# Shaping a minibinder for a Hymenobacter DUF4279 protein

The target was a DUF4279 domain-containing protein from Hymenobacter.

Target sequence: MKNEIDVRLCFWEFEDLPPEAITEMLGVEPTKVMRQGEPRGPKGLRVWPYNGWVWEASADKSVPFEDQCTTVLDLLVAHRDAVLSFCHRCTPELSCALRVYVDNGESTPSVHLNTRYHALASEFNLSFDLDLYCMPNGEAQA

Starting binder: MRKELDVLVEFKLPGRILWVRFNIRPPSSSSSSSSSEFDFDAILEDFIEISREIRRKVRREGLDEEELRTLLIEELADLIEKYGLVLDIIYLD

In silico complex, binder last:
């Protein structure tokens, strides 16, 4: 089992623009969109309580955190004026999920937030979230 | 061949950290014919997406432990029903 790193640019809780406006402004198709009040789950019994716009930095989850983070930051810089037009009216987030398979022969993933990250995160109101998932390697069932 | 998923997740609640272990298996009555057909990769992907949504809700709304336990049961019920799973949730203090 190989360790995985999943970095996402997220915009949460925006109210005064549709998710499609974010797509148009950033020029990328989001991986997932949540629309406030829309049914969710297989039976449709719950609703999304807020809008969300989610973009995965890499389909290849073996890419190091720093490279995936750079991809997100470069996107934001390339569309700086557009991002600044709305980023303080919602909750921008860099979300990182790590899948760590114990004793799989790999180094544990490294997460480093450099000075460029901190400067741009301050400018774009970008918070950081890290989720850790620890699992056995899955080889015990051979 | 994988027979189960075993995932350890940390939930940060107001004033504490709660560790939760999730054990996900096919039902024993179906294991003779369906365990080799069980798509654990798809199940893990769906579980992680549910977990990320739960963790965001916990952080945003400041859910306490009782609210988290209820939310886990509600959200993971969808996973259980979609795949016909047996799920054990173990709360580690």
């Amino acid at each position: 089992m190989k360790n995985e790193i999943d970095v996402r640019l997220c915009f949460w809780e925006f109210e005064d623009l549709p998710p499609e406006a974010i797509t148009e402004m950033l020029g990328v198709e989001p991986t997932k969109v949540m629309r406030q009040g829309e049914p969710r789950g297989p039976k449709g019994l719950r609703v999304w309580p807020y809008n969300g716009w989610v973009w995965e930095a890499s389909a290849d989850k073996s890419v190091p955190f720093e490279d995936q983070c750079t991809t997100v930051l470069d996107l934001l810089v390339a569309h700086r004026d557009a991002v600044l037009s709305f980023c303080h009216r919602c909750t921008p987030e860099l979300s990182c999920a790590l899948r760590v398979y114990v004793d799989n022969g790999e180094s544990t993933p490294s997460v480093h937030l450099n000075t460029r990250y901190h400067a741009l995160a301050s400018e774009f109101n970008l918070s950081f979230d890290l989720d850790l998932y620890c699992m056995p390697n899955g080889e015990a069932q051979a | 061949m994988r027979k189960e998923l075993d995932v350890l997740v940390e939930f940060k609640l107001p004033g504490r950290i709660l560790w939760v272990r999730f054990n996900i298996r096919p039902p024993s009555s179906s294991s003779s014919s369906s365990s080799s057909e069980f798509d654990f990769d798809a199940i893990l992907e769906d579980f992680i997406e549910i977990s990320r949504e739960i963790r965001r809700k916990v952080r945003r709304e400041g859910l306490d432990e009782e609210e988290l336990r209820t939310l886990l049961i509600e959200e993971l019920a969808d996973l259980i029903e979609k795949y016909g799973l047996v799920l054990d949730i173990i709360y580690l203090d």

All structures and binding outcomes here were predicted by a model, and none was measured in the lab.

## Round 1: D6M + E45D + E49M

D6M + E45D + E49M scored far below the starting design, our initial reference. In the binder's first helix, E45 and E49 had formed salt bridges with target R99 and R8, respectively. Shortening one acid and removing the other may have broken those pairings, but the model could not place the variant reliably.

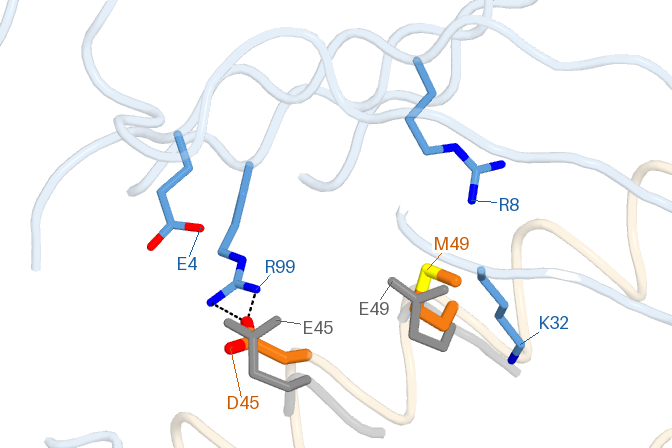
E49M and E45D near target R8, K32 and R99, with old side chains gray, new ones orange and target residues blue. Dashes in these pictures mark polar contacts in a single prediction; only those that persist from model to model count as bonds in the text.

## Round 2: V9W + E53V + R59K

With V9W + E53V + R59K, predicted binding was far weaker. Binder V9, on the first strand, had rested against target Y133, while helix residue E53 paired with target K32 and R40, and R59 with target E93 and D129. The new complex was too uncertain to explain the loss.

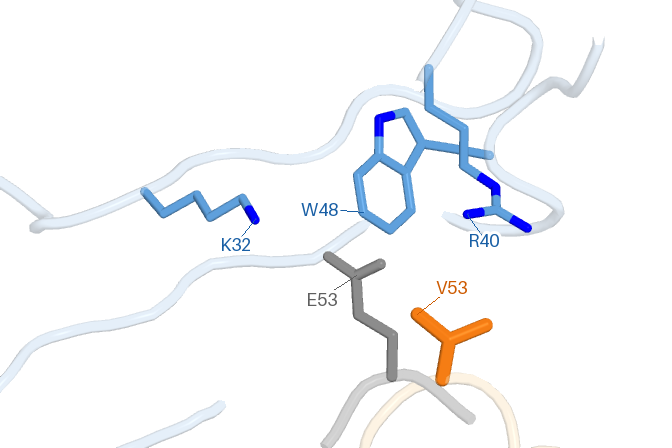
E53V beside target K32, R40 and W48.

## Round 3: E49W + R52N

E49W + R52N was predicted to bind much worse. Binder W49 lay against target K32 and V54 instead of pairing with R8. A turn along the helix, N52 hydrogen-bonded to target Y133, giving up arginine's links to target D6 and S95. The neutral contacts seemed poor replacements for charge pairs.

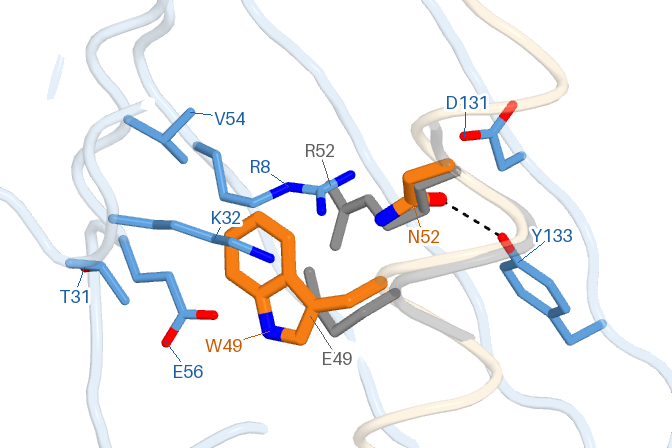
R52N and E49W among target R8, K32, V54 and Y133.

## Round 4: L44S + E49H

After L44S + E49H, computed binding went down. Binder L44 had nestled against target R99 and M135, whereas the small, polar serine only grazed M135. H49 traded the salt bridge for a hydrogen bond to target K32. Binder L8 also lost its backbone hydrogen bond to target C134, suggesting a loosened strand.

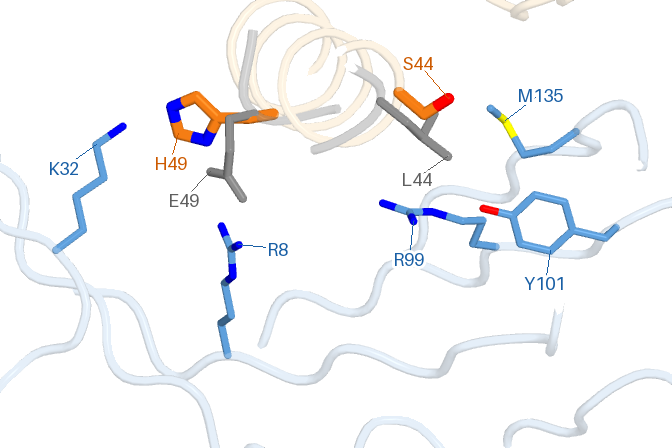
E49H and L44S with target R8, K32, R99 and M135.

## Round 5: E45F + S51G

E45F + S51G scored far below the reference. Phenylalanine could not keep the salt bridge to target R99, and glycine dropped serine's hydrogen bond to target Y133. Either loss could have mattered, as could glycine's tendency to destabilize helices.

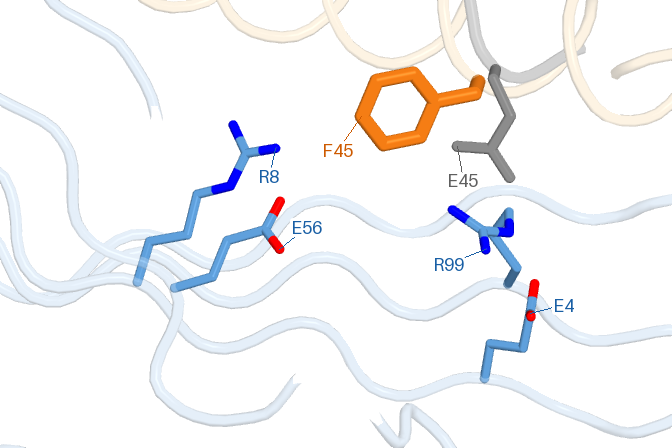
E45F near target E4, R8, E56 and R99.

## Round 6: R55Y + E74Q + D78W

R55Y + E74Q + D78W sent computed binding sharply down. Binder Y55 still touched target D131, but lacked arginine's salt bridge to it and hydrogen bond to the target L130 backbone. On the second helix, W78 met target G41 and P42 without pairing with R46. Aromatic bulk apparently did not compensate for lost charge.

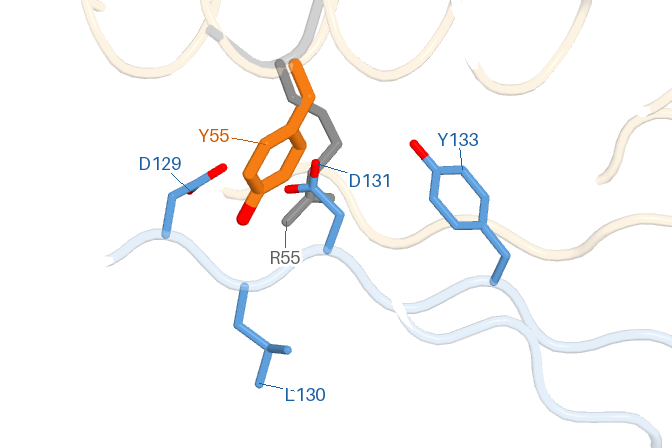
R55Y alongside target D129, L130, D131 and Y133.

## Round 7: D6E + R59K

D6E + R59K scored about level with the reference and was not kept. Both substitutions preserved charge, and their contacts changed little: binder E6 still leaned on target P136, and K59 still paired with target E93 and D129.

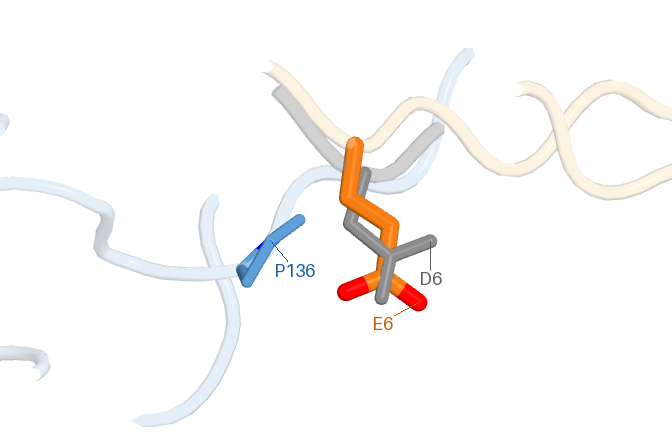
D6E next to target P136.

## Round 8: L8Y + E49N + R56A

For L8Y + E49N + R56A, predicted binding was much weaker. The substitutions removed the acid facing target R8 and the arginine contacting target W12 and Y50, and altered the strand residue bonded to target C134. No dependable binding arrangement emerged, leaving the cause open.

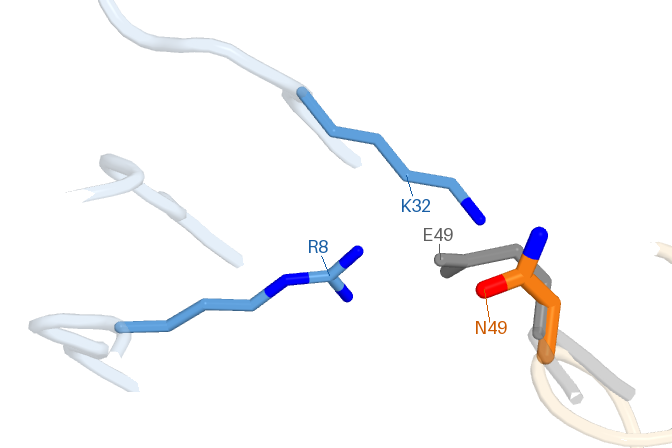
E49N near target R8 and K32.

## Round 9: M1S + E53F

M1S + E53F was predicted to bind better and became the reference. Binder position 53 gave up salt bridges with target K32 and R40 to settle a ring against R40, W48 and P49. Tryptophan, proline and the flat face of arginine are all good partners for an aromatic group. Binder residue 1 hardly reached the target in either form, so F53 was the likelier contributor, though it was not tested alone.

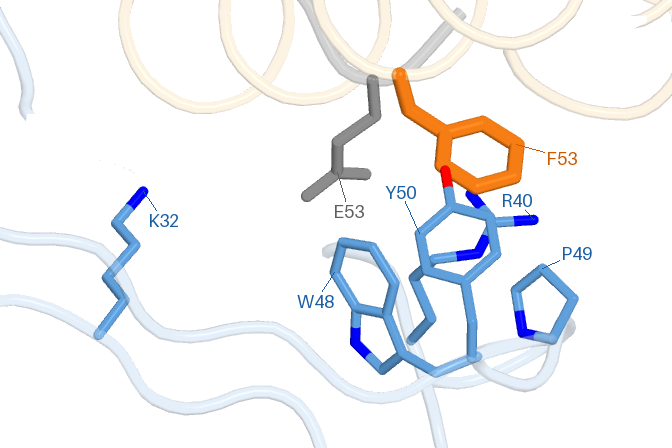
E53F amid target K32, R40, W48 and P49.

## Round 10: E45Y + R52V

E45Y + R52V scored far below the new reference. Binder Y45 found no lasting partner to replace target R99, and the short V52 lost arginine's links to target D6 and S95. This again suggested a need for charged side chains along this stretch of helix.

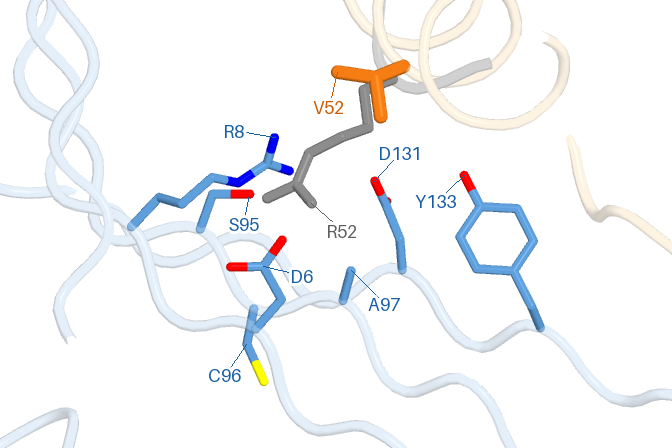
R52V with target D6, R8, S95 and Y133.

## Round 11: V7I + E75Y

V7I + E75Y left predicted binding essentially unchanged, so the reference stayed. The binder's strand lost contacts with target Y133 through P136, and Y75 rested on target R40 in place of salt bridges to R40 and R46. Binder F53 gained contact with target W12 and Y50, perhaps offsetting those losses.

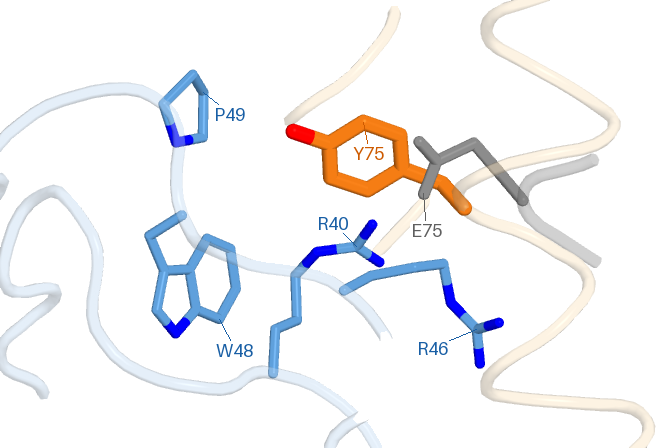
E75Y beside target R40, R46, W48 and P49.

## Round 12: V9T + R59N

With V9T + R59N, computed binding went up, and both substitutions were carried forward. Threonine resembles valine in shape but carries a hydroxyl, and binder T9 kept its contact with target Y133 while adding a hydrogen bond to the target L132 backbone. N59 surrendered the salt bridge to target D129. The new bond plausibly outweighed that loss, although the effects were not separated.

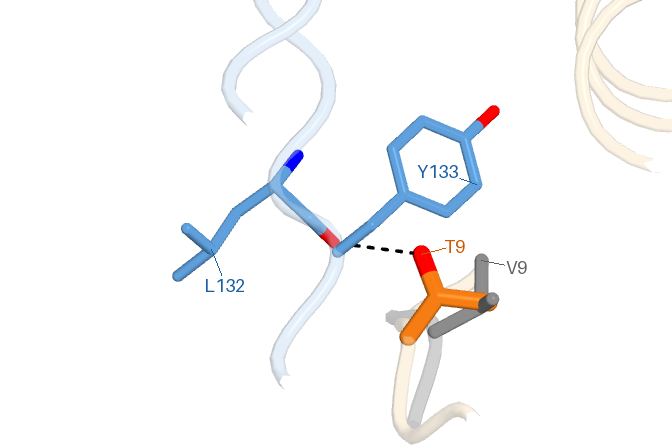
V9T against target L132 and Y133.

## Round 13: S28P + R56Q + A77S

S28P + R56Q + A77S scored above the reference and replaced it. Binder Q56 kept the contact with target W12 and the hydrogen bond to Y50 while shedding salt bridges to E13 and E93, so a neutral polar side chain seemed sufficient. Binder P28, in a loop, had no stable target contact, and S77 only brushed target R46.

Elsewhere, binder R2 and K12 gained hydrogen bonds to the backbone of target P136 and L130, respectively, and binder D46 reached target P42. Any of the substitutions could have encouraged this adjusted fit.

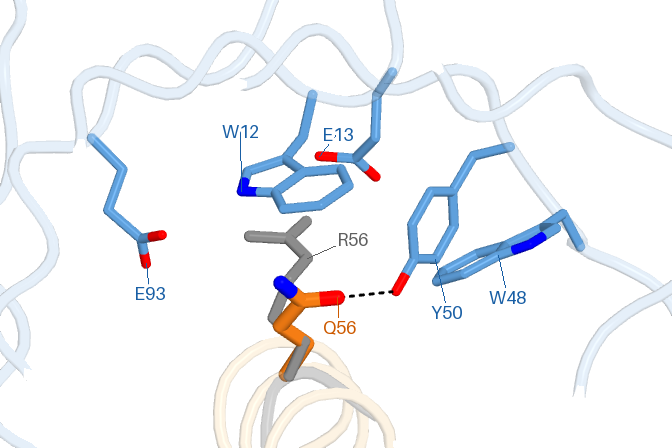
R56Q among target W12, E13, Y50 and E93.

## Round 14: L5Y + F53Y + S77Q

L5Y + F53Y + S77Q was predicted to bind worse. Binder Y53 touched the same target residues as phenylalanine, Y5 reached target Q141, and Q77 had no consistent partner. Binder R2 lost its bond to target P136, but the contacts otherwise explained little.

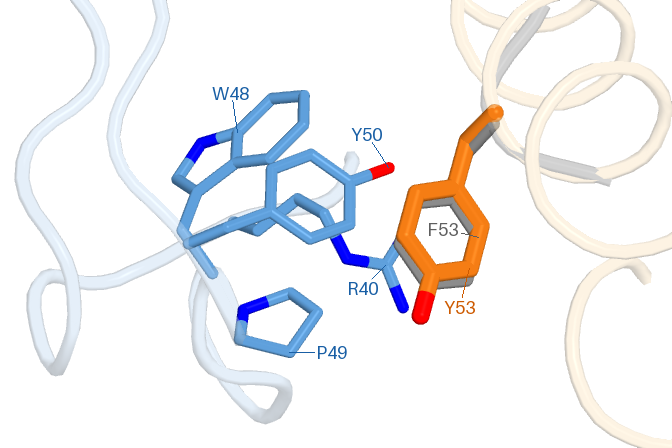
F53Y beside target R40, W48, P49 and Y50.

## Round 15: F53Y + E74N + E81P

Under F53Y + E74N + E81P, predicted binding was far weaker. Binder Y53 again kept its neighbors, but the second helix lost E74's backbone hydrogen bond to target R46 and E81's salt bridge with target K43. Proline may also have distorted that helix. Binder D46 and I50 left target P42, and R2 let go of target P136.

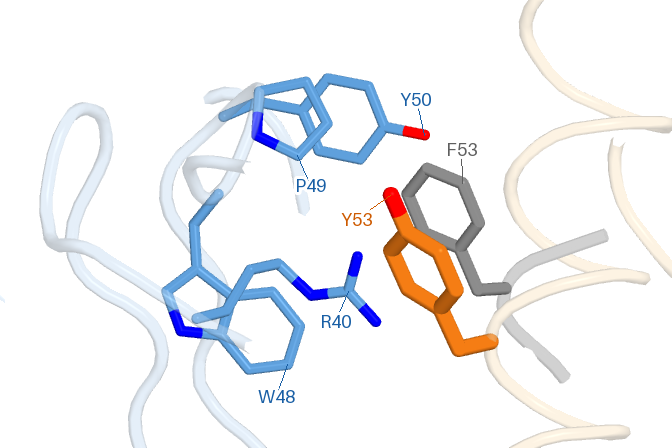
F53Y with target R40, W48, P49 and Y50 around it.

## Round 16: D6P + S32A

D6P + S32A scored below the reference. Binder P6 still touched target P136, and loop position 32 remained without a stable contact. Binder R2 again lost its hydrogen bond to target P136, possibly because proline restricted the nearby strand.

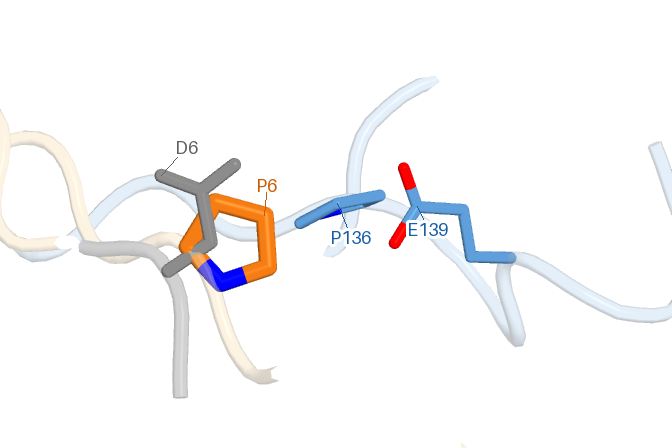
D6P near target P136 and E139.

## What this target wants from a binder

The best design came from round 13 and was predicted to bind far better than the start. It carried M1S + V9T + S28P + E53F + R56Q + R59N + A77S.

Final binder: SRKELDVLTEFKLPGRILWVRFNIRPPPSSSSSSSSEFDFDAILEDFIEISRFIRQKVNREGLDEEELRTLLIEELSDLIEKYGLVLDIIYLD

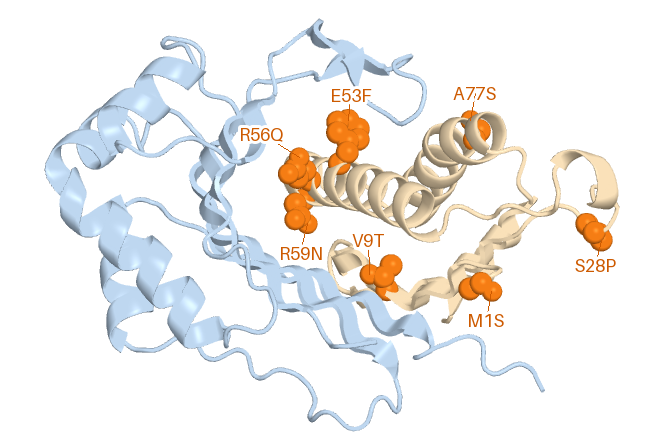
The whole final complex, with the target pale blue, the binder pale orange and side chains that differ from the start as orange spheres.

The predictions favor a binder strand running along target L130 to P136, with backbone pairing at L8 and hydrogen bonds from T9, K12 and nearby R2. On the first helix, they favor hydrophobic L44 and I48 against target M135 and Y133, a hydroxyl at 51 for target Y133, phenylalanine at 53 against target R40, W48 and P49, and glutamine at 56 beside target W12 and Y50.

Around these, the preferred design keeps acids at 45, 49, 78 and 81, facing target R99, K32, R46 and K43, respectively. It also keeps R55, paired with target D131, and R52, although that residue's final contacts do not explain the preference. Charges at binder 59 and 75 appeared dispensable.

The predictions argue against replacing binder E45, E49 or R52, and against placing proline or glycine in the contacting strand or helices. Both variants with tyrosine at 53 also scored lower. Because substitutions always came in groups, each preference for a single position remains an inference.